Reading a Nanobody Interface on Thioredoxin, One Replacement at a Time

How does a binder hold a surface that is greasy in the middle and charged around the edge? That is the problem posed by this site on thioredoxin from Eubacteriales, a small redox protein whose active-site loop carries an exposed tryptophan beside its reactive cysteines. Oily side chains can cover the tryptophan, but the acidic and basic residues nearby must not be left without partners. The binder is a nanobody, a single antibody domain that reaches its target mainly through three loops, CDR1 to CDR3. Nothing here was measured at the bench: every structure, contact and outcome is the output of a structure prediction model.

Both chains are numbered sequentially from their first residue.

Target, thioredoxin: MSAITITEENFTQKTKGSIPLLVDFWAPWCGYCRAIAPAVEQLAQDYESRIIVGKINIDEQMKIAEKYQIMTIPTLILFKDGNASQPLVAPKNRSQIETWLKEQGVQLD

Starting nanobody: QVQLVESGGGVVQPGRSLRLSCAASGSENGHYIMGWYRQAPGKQRELVASINSSGRPINYADSVKGRFTISRDNSKNTMYLQMNSLKPEDTAVYYCYAIDVYGYGDYYILGPKYWGQGTQVTVSS

Structure prediction before any mutation:
């Protein structure tokens, strides 16, 4: 399953599911965001039964970005059991994201 | 406060060219990332091209690569979009944007973002 686009229209529904939602806050002009995008996509594909991966373009979804006080990009937030995690700012690679997900209680096996 | 004013839109036939301009005023320093978004009727706004403060293009949408060229002239505080080989699917309102950012190796700290009012480009026979 590829990463999905999250907007104000589907955000609440996608955060209500029993499967955790990993959100990548990004912008198209952000080179650092593009550098981590392949790792985020691989996670979406490899862990499709364990997480849903969503992308929020901060230029288009300003209310969501403001609600979660997104002051840096790229930033990841995990939504699990109705709760937002602390942000992971500037994720370096897939392995760091996987370690962080496990710390948030996500079963990746 | 930064003000952005677009110009150069119009109605053209397929295969023709247009050049959009975006004049910035009120800027006190030149470290903005700038670019163009477009929005066709019934679609979400999409990035067309972006350019860093030194004048190096950052990104082009796949649909415009090889046809559109972004540039800027910092002495005039003006950014340009040269649009060649225009197609009906390029029809949209084109918006200039600028964002004040600070890079720290592998992330940006986000400052204020500015949008222009938009200029219409219509490609039809």

On the target, Trp29 lies at the centre, with Pro28, Cys30, Ile58, Met71 and Ile73 around it. Asp59 and Lys92 supply charge. In the starting model, binder residues Ile33 (CDR1) and Tyr97, Ile99, Val101, Tyr108 and Leu110 (CDR3) all pack on Trp29. Tyr108 and Leu110 also pair backbone to backbone with Ile73 and Met71. Binder Asp106 forms a salt bridge with Lys92, and binder Lys113 forms one with Asp59. This design is the first current lead.

Trial 1. The replacements are N59D in CDR2 and Y108L in CDR3. The N59D/Y108L variant shows essentially unchanged binding in the prediction, so the current lead stays. Residue 59 only grazes Pro28 before and after. At 108, leucine keeps the tyrosine's packing on Trp29, Cys30 and Tyr32, along with the backbone pairing to Ile73. A plausible reading is that an oily side chain can fill this place without an aromatic ring or a hydroxyl.

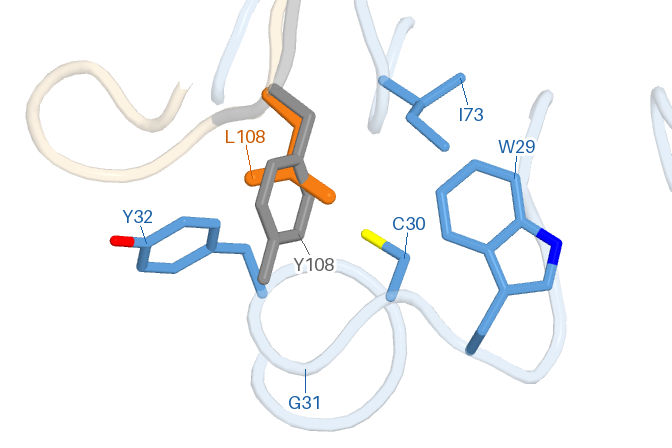
Close-up of Y108L, with the old side chain in gray, the new one in orange and target residues Trp29, Cys30, Gly31, Tyr32 and Ile73 in blue. These views use one predicted model apiece and draw its polar contacts as dashes; a bond that most other predictions lack is treated as absent in the text.

Trial 2. Two CDR3 replacements come together, Y97L and Y108R. The predicted grip of the Y97L/Y108R variant on the target loosens greatly, and the current lead stays. Tyr97 and Tyr108 both pack on Trp29 in the lead, whereas the model cannot place the variant reliably, so its new contacts cannot be read. Arginine's positive charge probably suits this oily patch poorly, but the trial does not separate it from the loss of Tyr97.

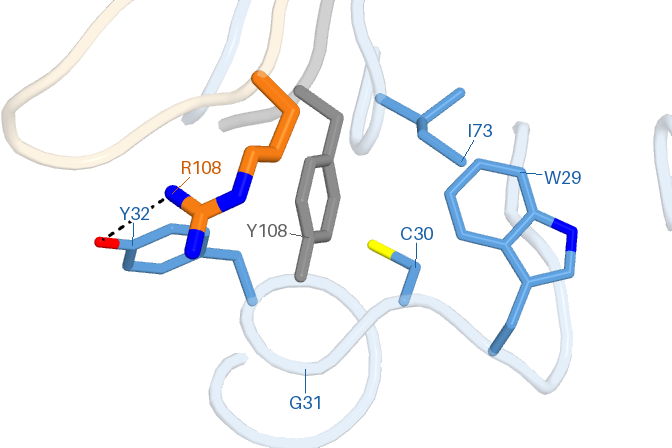
Close-up of Y108R with target residues Trp29, Cys30, Gly31, Tyr32 and Ile73.

Trial 3. Neighbouring CDR2 residues change, P57I and I58P. Introducing the pair into the binder is predicted to increase its affinity for the target, and the variant becomes the current lead. Neither new side chain holds the target; Ile58 had merely grazed Trp29 and Arg34. The gains are elsewhere: binder Leu47 now packs on Trp29, and Tyr97 adds a hydrogen bond to it. Since proline restricts the backbone, the benefit may come through the shape of the loop, though the contacts cannot prove it.

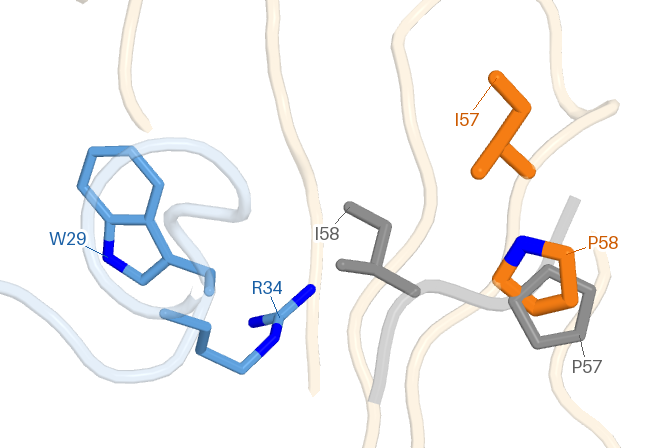
Close-up of P57I and I58P with target residues Trp29 and Arg34.

Trial 4. CDR3 receives G105P and Y108W. In silico, the pair should lower affinity for the target, so the current lead stays. Tryptophan at 108 reproduces the tyrosine's contacts, including the backbone pairing with Ile73. Gly105, however, loses its backbone hydrogen bond to Tyr32, although neighbouring Tyr104 gains one. Leu47 and Tyr97 also let go of Trp29. Proline has no backbone N-H to offer and is a likely contributor, but the larger ring at 108 cannot be cleared.

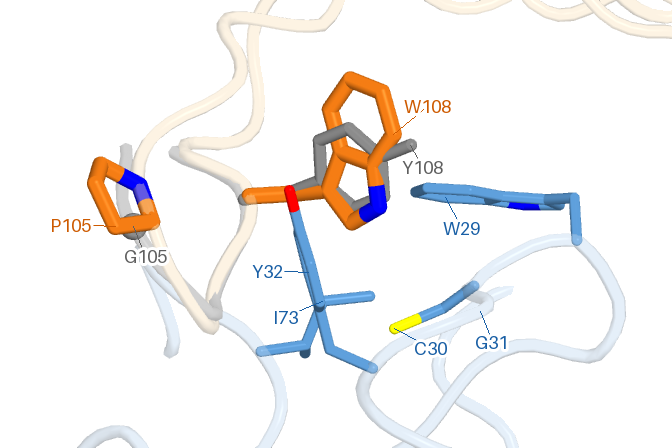
Close-up of G105P and Y108W with target residues Trp29, Cys30, Gly31, Tyr32 and Ile73.

Trial 5. A single CDR3 replacement, D106G, is made. It is through D106G alone that the binder is modified, and its predicted affinity for the target falls; the current lead stays. Asp106 pairs its negative charge with Lys92, while glycine has no side chain and only brushes Tyr32, Pro74 and Ala90. Losing the salt bridge may contribute. It is not the only change, because Leu47 and Tyr97 also lose their contacts with Trp29.

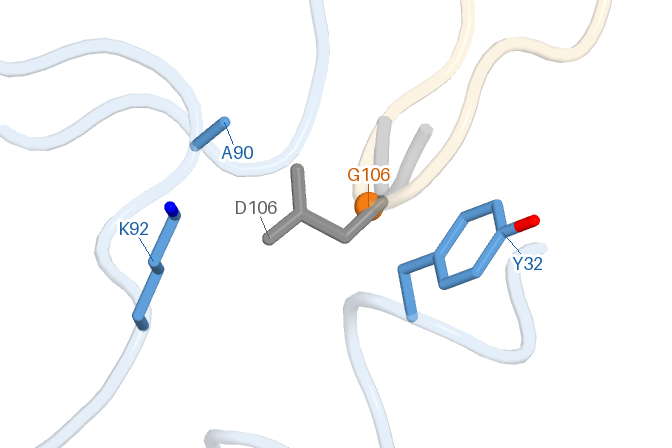
Close-up of D106G with target residues Tyr32, Ala90 and Lys92.

Trial 6. Adjacent CDR3 residues change, Y107P and Y108F. Set against the current lead, this variant is predicted to bind far worse, and the lead stays. Tyr107 had packed on Thr72, Val89 and Ala90, and Tyr108 on Trp29, Cys30 and Tyr32. The variant has no placement the model trusts. Phenylalanine is close to tyrosine in size and oiliness, so proline's rigidity at 107 is the likelier culprit, but the two were not tested apart.

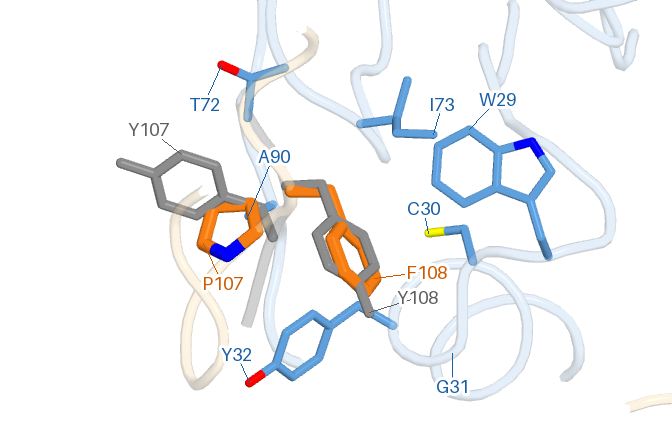
Close-up of Y107P and Y108F with target residues Trp29, Cys30, Gly31, Tyr32, Thr72, Ile73 and Ala90.

Trial 7. I33F in CDR1 is paired with D106A in CDR3. The I33F/D106A variant shows much poorer binding in the prediction, and the current lead stays. Ile33 packs on Trp29, and Asp106 holds Lys92 by charge. Once again the variant cannot be placed with confidence. D106G alone left a readable interface, which throws some suspicion on the bulkier ring at 33, but alanine is not glycine and the question stays open.

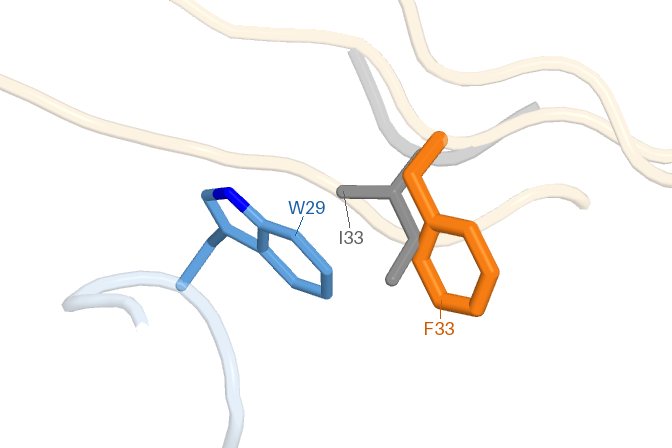
Close-up of I33F, the variant laid onto the earlier design's pose, with target residue Trp29.

Trial 8. S50I in CDR2 is combined with K113W in CDR3. The predicted grip of the S50I/K113W variant loosens, and the current lead stays. Isoleucine at 50 packs on Trp29, which serine only skimmed. Tryptophan at 113 packs on Ile58, Asp59 and Met62 and hydrogen-bonds to Asp59, but Lys113's salt bridge with Asp59 is gone, as is Leu47's packing on Trp29. Added oily contact may not repay a lost charge pair.

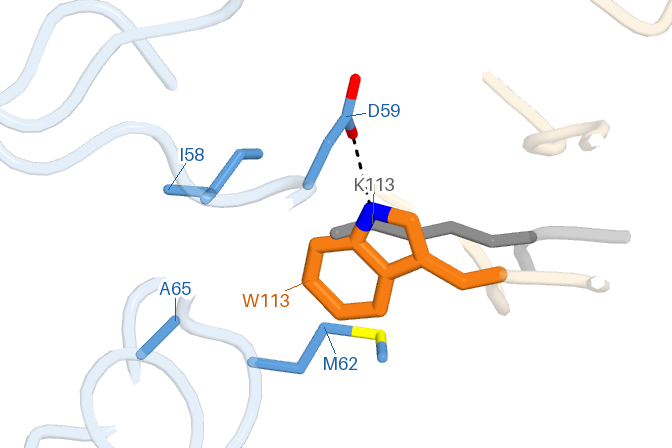
Close-up of K113W with target residues Ile58, Asp59, Met62 and Ala65.

Trial 9. Two CDR2 replacements are made, S50I and N59M. Introducing them into the binder is predicted to decrease its affinity for the target, so the current lead stays. Both new side chains gain contact, Ile50 with Trp29 and Met59 with Pro28 in addition to Arg34. Meanwhile Leu47 and Tyr97 come away from Trp29. One inference is that the new bulk displaces contacts that were already useful; which replacement is responsible is unknown.

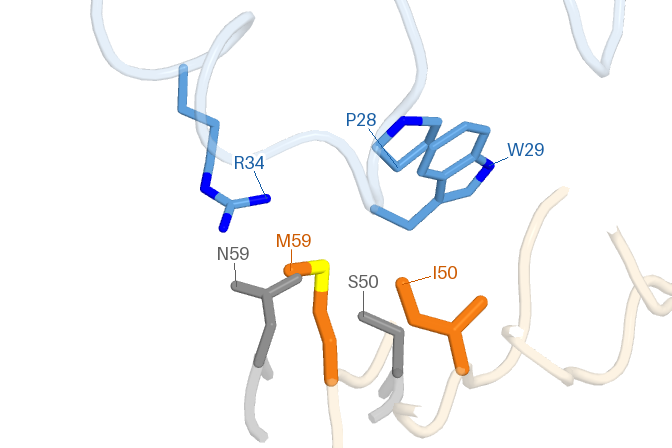
Close-up of S50I and N59M with target residues Pro28, Trp29 and Arg34.

Trial 10. G55N in CDR2 is joined by I99Y in CDR3. In silico, the pair should raise affinity for the target, and the variant becomes the current lead. Asn55 only grazes Trp29. Tyr99 does more: where isoleucine packed on Trp29, tyrosine packs on both Trp29 and Asp59 and hydrogen-bonds to both. A side chain both aromatic and polar plausibly suits this border between oil and charge. Binder Tyr37 and Leu47 also shift their contacts, and G55N may share in the gain.

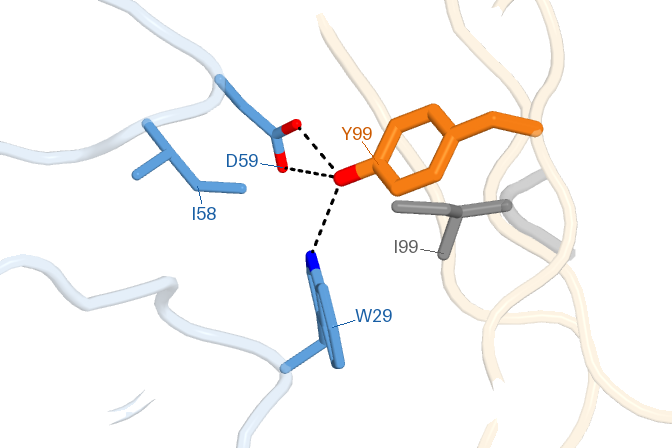
Close-up of I99Y with target residues Trp29, Ile58 and Asp59.

Trial 11. N59R in CDR2 and Y108S in CDR3 are tried together. It is through these two that the binder is modified, and its predicted affinity falls steeply; the current lead stays. Arg59 packs on Pro28 just as Asn59 did. Ser108 keeps the backbone pairing with Ile73 and some packing on Trp29, but loses Cys30 and Tyr32. Serine is probably too small and polar to cover this patch, although N59R is not excluded as a cause.

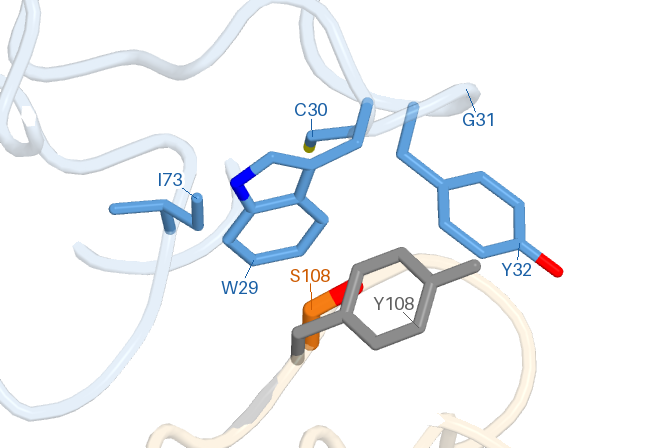
Close-up of Y108S with target residues Trp29, Cys30, Gly31, Tyr32 and Ile73.

Trial 12. One CDR2 residue changes, N52E. Set against the current lead, this variant is predicted to bind better, and it becomes the current lead. The improvement belongs to N52E, since nothing else was altered. Its cause is harder to name: asparagine packed on Trp29, glutamate packs there too, and no other contact changes. The contacts do not explain the gain.

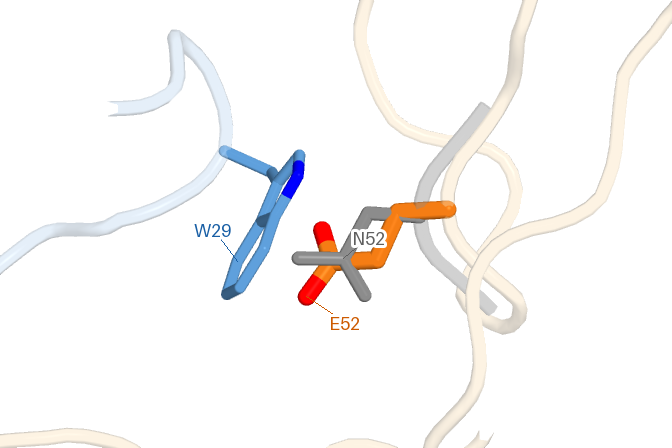
Close-up of N52E with target residue Trp29.

Trial 13. E52G in CDR2 accompanies Y107A in CDR3. The E52G/Y107A variant shows far poorer binding in the prediction, and the current lead stays. Glycine at 52 gives up the packing on Trp29. Alanine at 107 only brushes Thr72 and Ala90, where tyrosine had packed. The hydrogen bond from Tyr99 to Asp59 disappears as well. Both replacements remove side-chain surface, a reasonable cause of the loss, but its division between them is unknown.

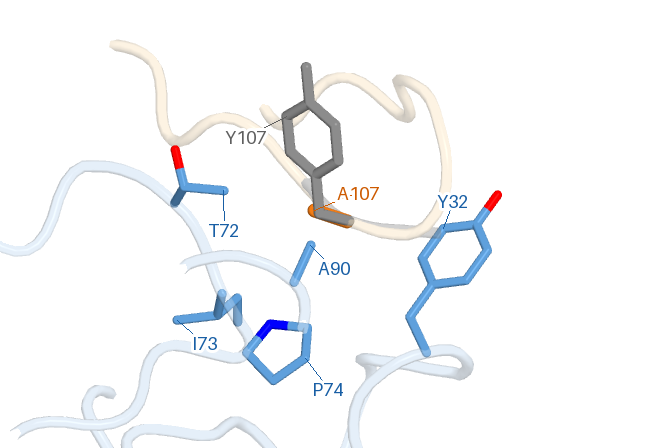
Close-up of Y107A with target residues Tyr32, Thr72, Ile73, Pro74 and Ala90.

Trial 14. A single CDR1 replacement, I33H, is tested. The predicted grip of the I33H variant on the target loosens greatly, and the current lead stays. Both isoleucine and histidine pack on Trp29, so the list of contacts alone does not account for the drop. Histidine is more polar, and burying it against an oily surface probably costs more than burying isoleucine.

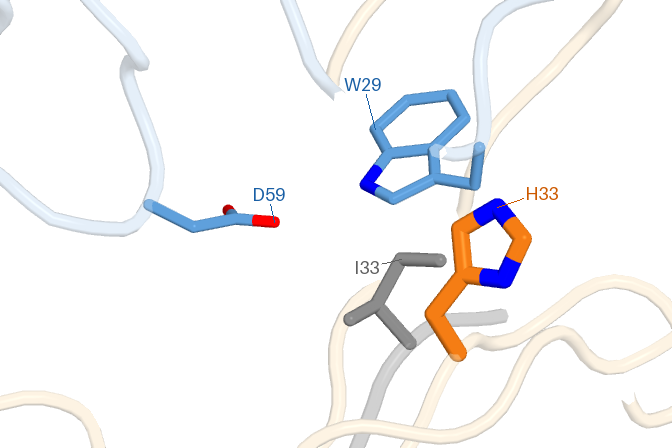
Close-up of I33H with target residues Trp29 and Asp59.

Trial 15. Neighbours in CDR3 change, D106G and Y107A. Introducing the pair into the binder is predicted to leave its affinity for the target about the same, so the current lead stays. This happens although the salt bridge to Lys92 is lost, Ala107 keeps only Ala90 of the tyrosine's packing partners, and Gly105 loses its backbone hydrogen bond to Tyr32. D106G alone looked harmful in an earlier lead, so its cost seems to depend on the surrounding design. The contacts do not show why the losses are tolerated here.

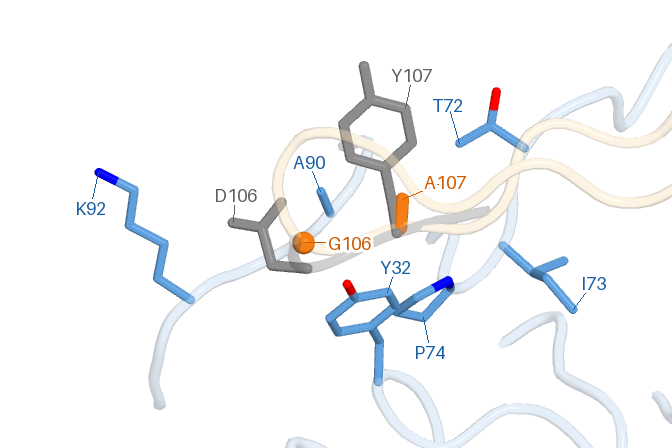
Close-up of D106G and Y107A with target residues Tyr32, Thr72, Ile73, Pro74, Ala90 and Lys92.

Trial 16. Y99S and L110Q are made together in CDR3. In silico, the pair should lower affinity for the target by a large margin, and the current lead stays. Ser99 has no steady contact where tyrosine packed on Trp29 and hydrogen-bonded to Asp59. Gln110 keeps its backbone pairing with Met71 and its packing on Trp29, but loses Ile58, Met71 and Ile73. Swapping large, oily surface for small or polar groups likely hurts here, though the shares cannot be assigned.

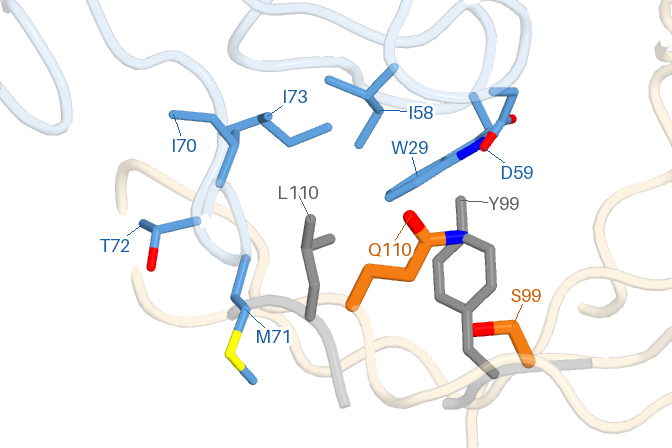
Close-up of Y99S and L110Q with target residues Trp29, Ile58, Asp59, Ile70, Met71, Thr72 and Ile73.

That was the last trial. The best design is the one from trial 12, carrying P57I, I58P, G55N, I99Y and N52E, and it is predicted to bind far better than the starting nanobody.

Final nanobody: QVQLVESGGGVVQPGRSLRLSCAASGSENGHYIMGWYRQAPGKQRELVASIESSNRIPNYADSVKGRFTISRDNSKNTMYLQMNSLKPEDTAVYYCYAYDVYGYGDYYILGPKYWGQGTQVTVSS

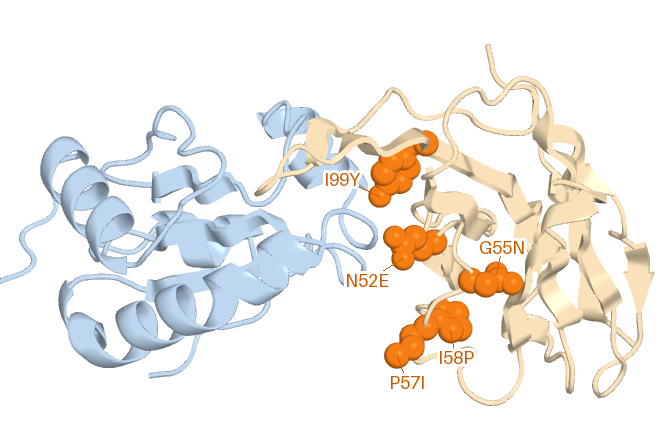
The whole final complex, with the target in pale blue, the binder in pale orange and the side chains that differ from the start as orange spheres.

What does this target want from a binder? Above all, the predictions favor a well-fitted oily cover over Trp29. Position 33 gives the clearest lesson: isoleucine is preferred, and histidine alone is costly. At 108, tyrosine or leucine serves; serine and arginine accompanied large losses, always with a partner replacement. Leucine at 110 looks worth keeping, with the same caution.

At 99, beside Asp59, the predictions favor tyrosine, which combines a ring with a polar group, though it arrived with G55N. At 52 they favor glutamate over asparagine, for reasons the contacts do not reveal. Isoleucine at 57 with proline at 58 helps as a pair, without touching the target.

At the charged rim, lysine at 113 is a sensible match for Asp59, since its one replacement, made alongside S50I, did worse. Aspartate at 106 suits Lys92 but is not indispensable: glycine hurt in one lead and, together with Y107A, was tolerated in another.

Finally, the predictions advise against adding bulk for its own sake. Isoleucine at 50 gained contact in both its trials, and both variants were predicted to bind worse. Proline at 105 or 107 also featured only in losing pairs. More contact is not automatically better contact; what counts is whether a new side chain leaves the existing grip on Trp29 intact.